Q: What is the target, and where does the binder sit?

A: It is a DUF1795 domain-containing protein from Planctomycetia. The site is an exposed strand and its neighboring loops. Structures and effects on binding all come from computation, not measurement.

Q: The target sequence is: MNSPILSPLQLGDGDLFGMALLEPGLTSDLSTWTVTIHKHGLLTQTVLVRQPPRYDDQLVVLRQSVPRERIDGLKQIVLEEDLLTFGAFPTLYATDQEQTRLVIHLFGQRVTIDAYGPYFTVECGGSDEDKAKARRYCRLWEAILELTPFTPYGGLR

The starting 66-residue minibinder is: SDDDIWAVVGNLKTKKYKLYETKEDIDKAIKKVFNGEIPLDLKDTDDVEGSEHAEDVKEIVDEYLN

Here is the predicted structure of the unmutated complex.
Amino acid sequence: MNSPILSPLQLGDGDLFGMALLEPGLTSDLSTWTVTIHKHGLLTQTVLVRQPPRYDDQLVVLRQSVPRERIDGLKQIVLEEDLLTFGAFPTLYATDQEQTRLVIHLFGQRVTIDAYGPYFTVECGGSDEDKAKARRYCRLWEAILELTPFTPYGGLR
Amino acid sequence: SDDDIWAVVGNLKTKKYKLYETKEDIDKAIKKVFNGEIPLDLKDTDDVEGSEHAEDVKEIVDEYLN
């Protein structure tokens, strides 16, 4: 069984960034989605709509251009936060949190970071080191989210 | 604010789809999908040949709706 949102995370030629909500947390909107950003500015968001009473029957694929300076800003965040050597996201003991993923393909390196409950870890992580590490992940996540055309409860931006 | 957005909405069960090329039309379509009010009775033969996105739409349909 392959979810249609997982294929984009393998990143095609020229894709620099991938971002996914793989499992929503405790929420009424059960949709999952992936964003990819190509070096030439093509952003693609793939949404698998999973809201009661309709579940996995519908797919939304959005495409949009992103200015080059915004892509350069994402690269700078990767460098400033040292995300290419991130390692494992801190362990969180909470339940019902979202499962997320960032994929970075820069400078000849491909890095995948799986993060369970990244926002909750910023607030409630087990140590100051865990909170700080979660903030590094969340900085890139939020920057890509700002470019993302669909948000679950906000609709199209 | 760039209006260079477009979308394909497809039904994974019926394999039908529709292309939306304006932000207003996309927003309306997404709201209907998330309201659960439409089984998307999309056309097999939605005519995208006049669209600048026709090749991209074909790739999306082939990738996700085959």

How do they meet?

A: The binder's first strand pairs with the target's Leu59 to Arg63 through backbone hydrogen bonds, and two binder helices flank the pairing.

Q: What does changing the binder's Val33 to Leu do?

A: The modelled interface improves, and this becomes the parent sequence. Either side chain, from the first helix, rests on the target's Val49 and Gln58. Leucine may fill the space better, but it gains no partners and some contacts elsewhere disappear, so the reason is unclear.

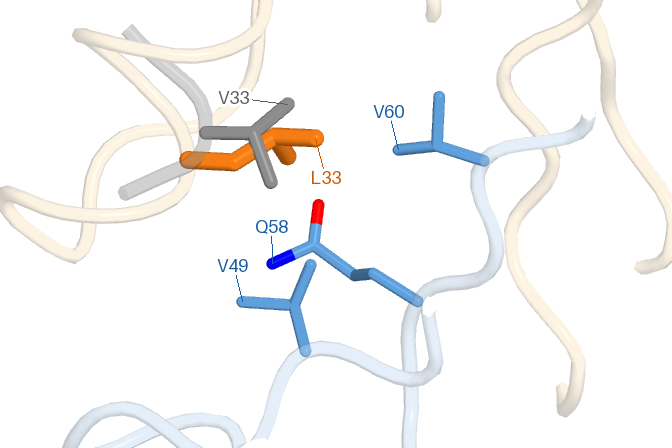
Val33 to Leu, with the old side chain gray, the new one orange, and the target's Val49, Gln58 and Val60 blue. Here and below, any dashes link polar atoms that lie close in one sampled model; a bond that most other predictions lack is treated as absent in the text.

Q: What about Ile5 to Trp with Asp27 to Tyr?

A: Predicted binding is much weaker. In the loop before the first strand, Trp5 keeps the target's Gln64 but loses Pro149, while Tyr27 in the first helix loses the target's Leu156. Either ring may be too bulky.

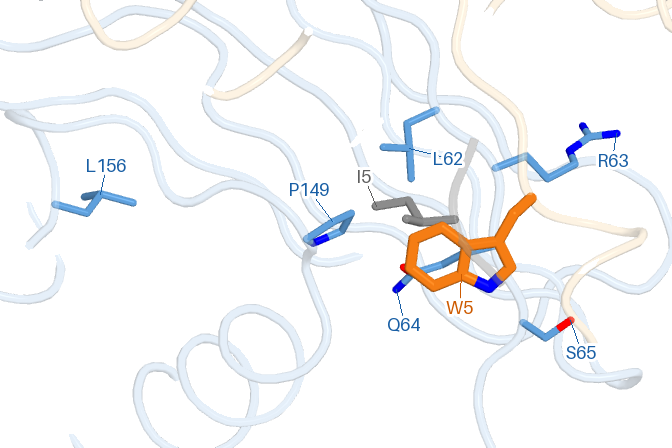
Ile5 to Trp, near the target's Gln64, Pro149 and Leu156.

Q: And Glu37 to Pro with Ile60 to Asn?

A: This design is a poorer predicted binder. Loop residue 37 goes from no stable contact to grazing the target's Pro53 and Arg54. In the second helix, Ile60 lies against the target's Val61 and Arg63, which polar asparagine only brushes. That lost hydrophobic cover may be the cost.

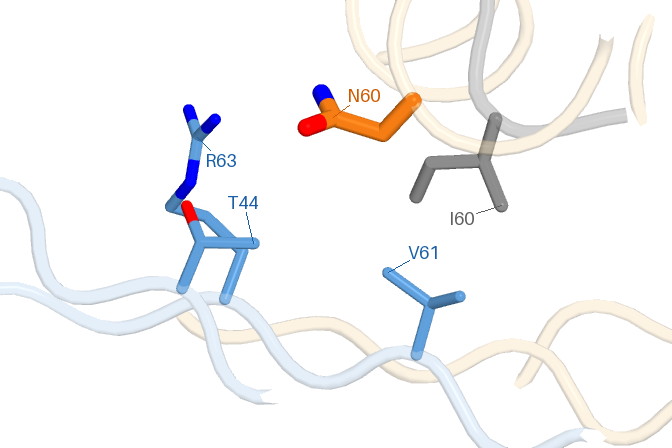
Ile60 to Asn, with the target's Thr44, Val61 and Arg63.

Q: How do Pro39 to Leu and Tyr64 to Leu fare?

A: The pair is computed to be unfavorable. Loop residue 39 loses a faint contact with the target's Gln58. Tyr64, in the second helix, covers the target's Leu59 and Val61, whereas leucine trades Val61 for the target's Pro4 and Ile5. The ring may span this surface better.

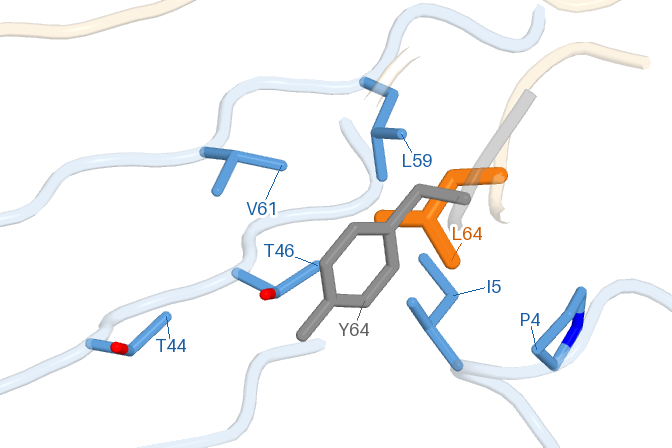
Tyr64 to Leu, among the target's Pro4, Ile5, Leu59 and Val61.

Q: What happens with Gly10 to Thr and Ile60 to Trp?

A: The modelled interface deteriorates sharply. Strand residue 10 keeps its backbone bond to the target's Leu59. Trp60 shifts from the target's Arg63 to Leu59 while retaining Val61, and the binder's Tyr64 loses Val61, which suggests crowding. Threonine may also contribute.

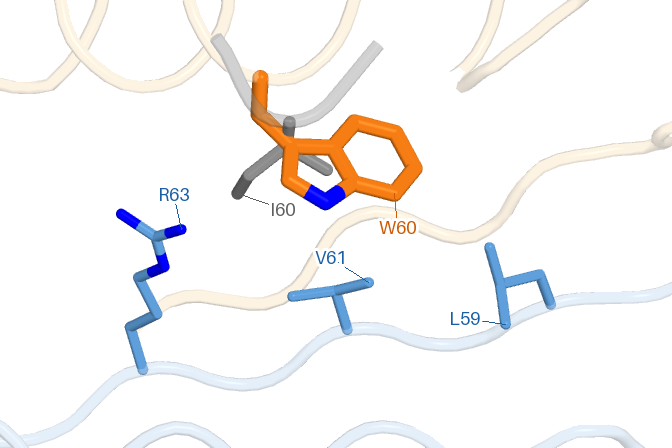
Ile60 to Trp, beside the target's Leu59, Val61 and Arg63.

Q: Suppose Asp4 goes to Leu, Phe34 to Arg and Tyr64 to Glu?

A: Together they are predicted to weaken binding. Loop residue 4 moves from skimming the target's Arg63 to Ser65 onto Pro149. Phe34, in the first helix, touches the target's Asp29, Ser31, Val49, Gln51 and Phe150, but arginine retains only Phe150. Glu64 hydrogen-bonds to the target's Ser7 yet leaves Val61. The new bonds probably cannot repay the lost aromatic packing.

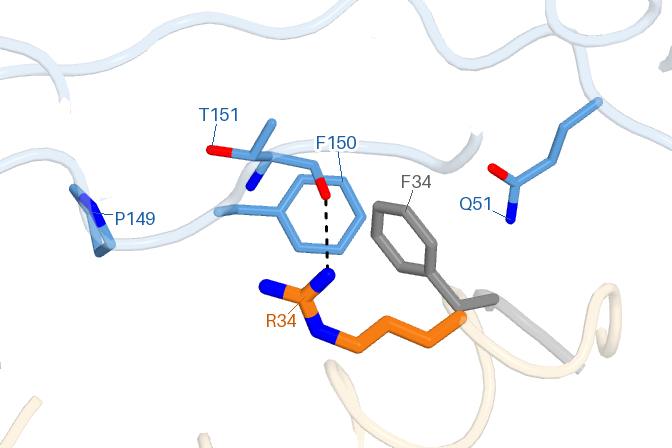
Phe34 to Arg, with the old binder overlaid on the new pose, near the target's Gln51 and Phe150.

Q: What of Leu12 to Glu with Leu33 to Phe?

A: Predicted binding is far weaker. Just past the first strand, Glu12 keeps the backbone bond to the target's Asp57, but loses Leu59 and puts a negative charge beside that aspartate. Phe33 exchanges the target's Gln58 for Phe150, and the binder's Phe34 loses Val49. Repulsion and crowding are both plausible.

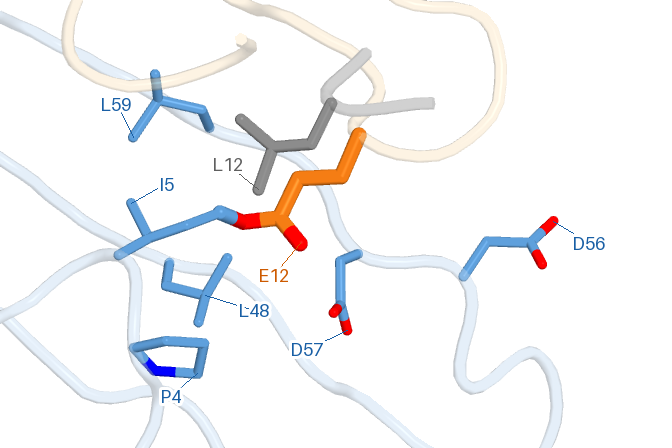
Leu12 to Glu, with the target's Asp57 and Leu59.

Q: And Lys13 to Glu with Leu33 to Gln?

A: The result is a poorer predicted binder. Reversing the charge at loop position 13 removes a salt bridge to the target's Asp57. Gln33 still meets the target's Val49, and hydrogen-bonds to Gln58 instead of packing against it. Either the missing bridge or the added polarity could be responsible.

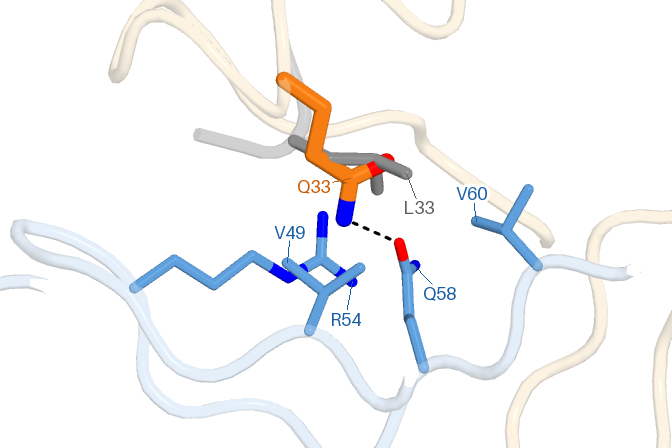
Leu33 to Gln, with the target's Val49 and Gln58.

Q: What do Val8 to Phe, Ile26 to Asn and Tyr64 to Leu do?

A: They are computed to be highly unfavorable. Strand residue 8 keeps its backbone bond and adds packing on the target's Leu59 and Val61, while Leu64 gives up Val61 for the target's Leu6. In the first helix, Asn26 loses the target's Leu156 and only grazes Leu62. The binder's Lys23 and Asp27 also lose contacts with the target's tail, so that flank may be loosening.

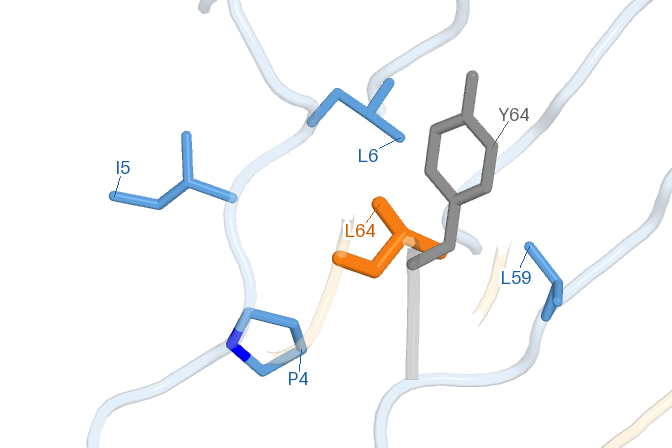
Tyr64 to Leu, with the old binder overlaid on the new pose, near the target's Leu6 and Leu59.

Q: What about Lys15 to Ile alone?

A: The modelled interface deteriorates greatly. Neither residue, in the second strand, has a lasting contact with the target, and the contacts do not explain the result.

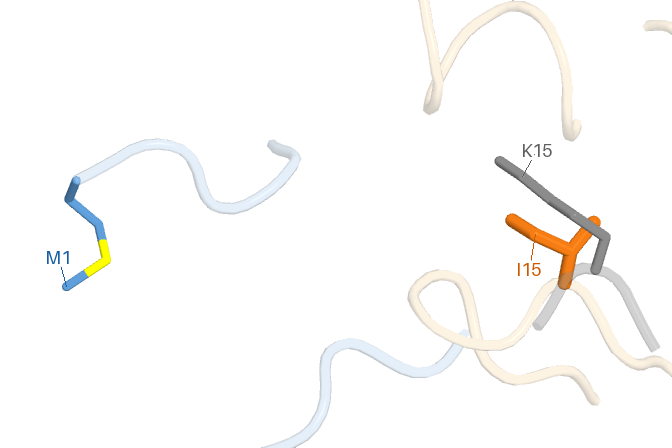
Lys15 to Ile, with the target's Met1.

Q: How do Ile5 to Leu, Gly10 to Leu and Leu40 to Pro fare?

A: Predicted binding is stronger, and all three enter the parent sequence. Leu5 keeps the target's Gln64 and Pro149 and adds Leu62 and Leu156. Leu10 adds side-chain packing to its backbone bond with the target's Leu59. Loop residue 40 stays off the interface. Extra hydrophobic burial is a likely reason, though no substitution is isolated.

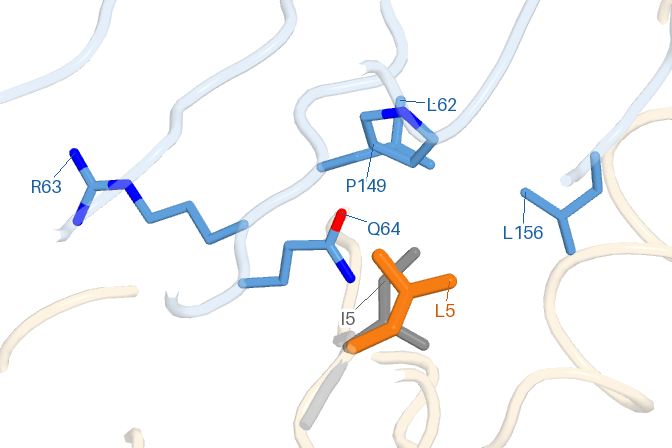
Ile5 to Leu, among the target's Leu62, Gln64, Pro149 and Leu156.

Q: And Thr14 to Glu with Leu33 back to Val?

A: This is a better predicted binder and becomes the parent sequence. Loop residue 14 has no stable contact either way, and Val33 keeps the target's Val49 and Gln58. Nearby, the binder's Phe34 gains the target's Val47, and its Glu37 backbone bonds to Gln58. Since leucine is favored at 33 in the starting background, the preference may depend on context, or the gain may come from position 14.

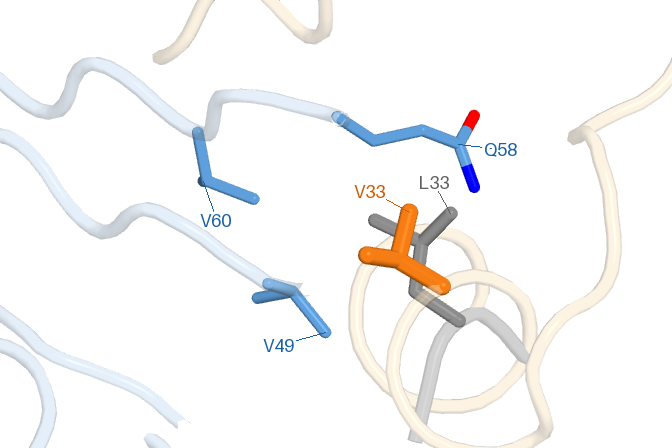
Leu33 to Val, with the target's Val49, Gln58 and Val60.

Q: What does Glu14 to Leu do?

A: Predicted binding is essentially unchanged, so Glu14 stays. Neither side chain holds on to the target, which suggests the charge here matters little.

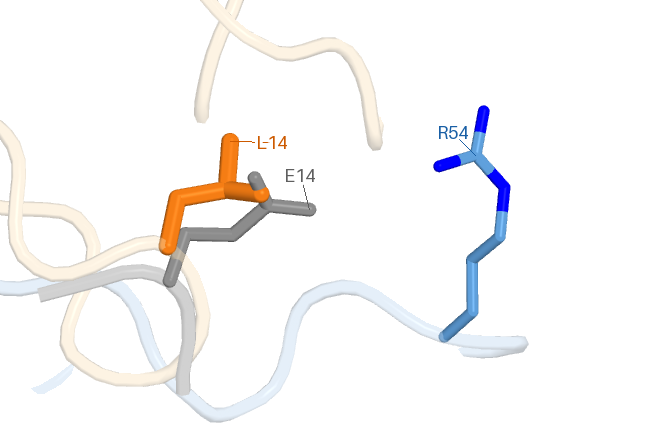
Glu14 to Leu, with the target's Arg54.

Q: And Leu12 to His?

A: The modelled interface holds about level, and the parent sequence keeps Leu12. Histidine loses the target's Ile5 but preserves both the packing and the backbone bond with Asp57, apparently enough here.

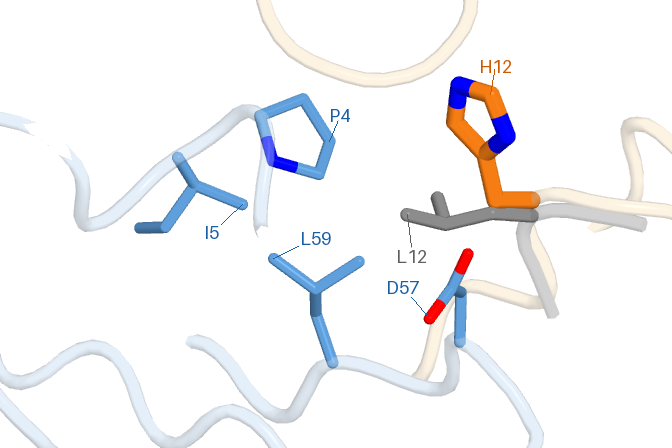
Leu12 to His, near the target's Ile5 and Asp57.

Q: What about Leu5 to Phe, Trp6 to Leu and Leu12 to Ile?

A: These are predicted to weaken binding. Phe5 keeps leucine's partners and adds the target's Phe150, and Ile12 swaps the target's Ile5 for Leu59. Strand residue 6 retains its backbone bond to the target's Arg63 but stops packing against it, and the binder's Asp4 loses several contacts with Ser65. Tryptophan lying against arginine is often favorable, so its removal may matter.

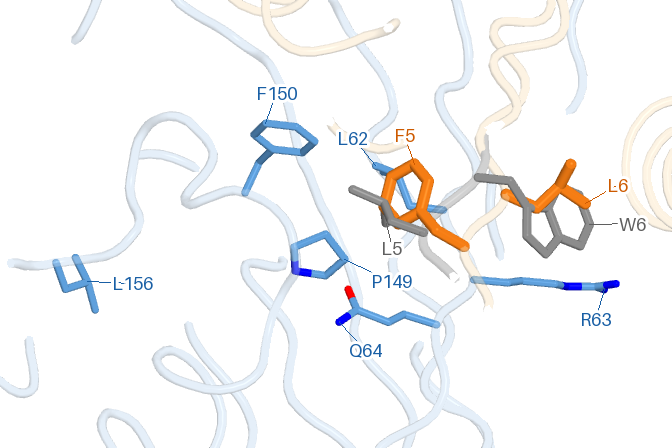
Leu5 to Phe and Trp6 to Leu, with the target's Leu62, Arg63, Pro149 and Phe150.

Q: And Leu5 to Tyr with Ile26 to Trp?

A: The design is a much poorer predicted binder. Tyr5 keeps the target's Gln64 but loses Leu62 and Pro149. Trp26 leaves the target's Leu156 for Val60 and Leu62, and the binder's Lys23 stops packing on Leu156 too. Two large rings may overfill this region.

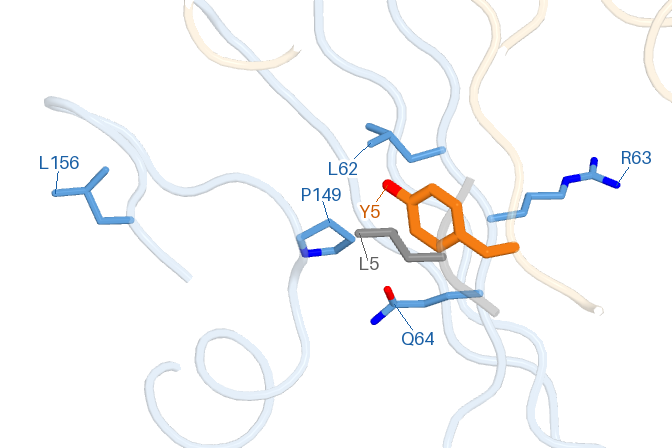
Leu5 to Tyr, near the target's Leu62, Gln64 and Pro149.

Q: Which design is best overall?

A: It carries Ile5 to Leu, Gly10 to Leu, Thr14 to Glu and Leu40 to Pro, with Val33 restored. Its interface is confidently modelled, and predicted binding is far stronger than at the start.

Its sequence is: SDDDLWAVVLNLKEKKYKLYETKEDIDKAIKKVFNGEIPPDLKDTDDVEGSEHAEDVKEIVDEYLN

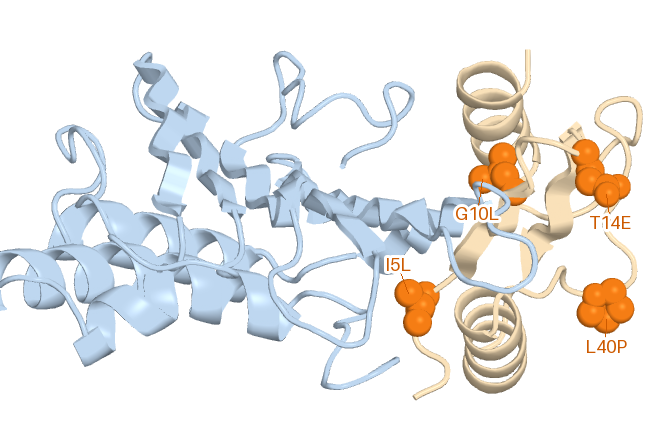
The final complex, with the target pale blue, the binder pale orange and side chains that differ from the start as orange spheres.

Q: What does this target want from a binder?

A: The predictions favor backbone pairing from binder positions 6, 8, 10 and 12 to the target's Arg63, Val61, Leu59 and Asp57, flanked by well-fitted hydrophobic side chains. The best design sets Leu5 against the target's Leu62 and Pro149, Trp6 against Arg63, and Leu10 against Leu59. Its helices place Ile26 on the target's Leu156, Val33 and Phe34 around Val49, Ile60 on Val61, and Tyr64 on Leu59. Position 14 tolerates glutamate or leucine, and 12 leucine or histidine.

The predictions disfavor isoleucine in place of the binder's Lys15. Less certainly, because these substitutions come in combinations, they argue against aromatic rings at 5, 26, 33 and 60, polar replacements in the helices' hydrophobic contacts, and negative charge at 12 or 13, near the target's Asp57.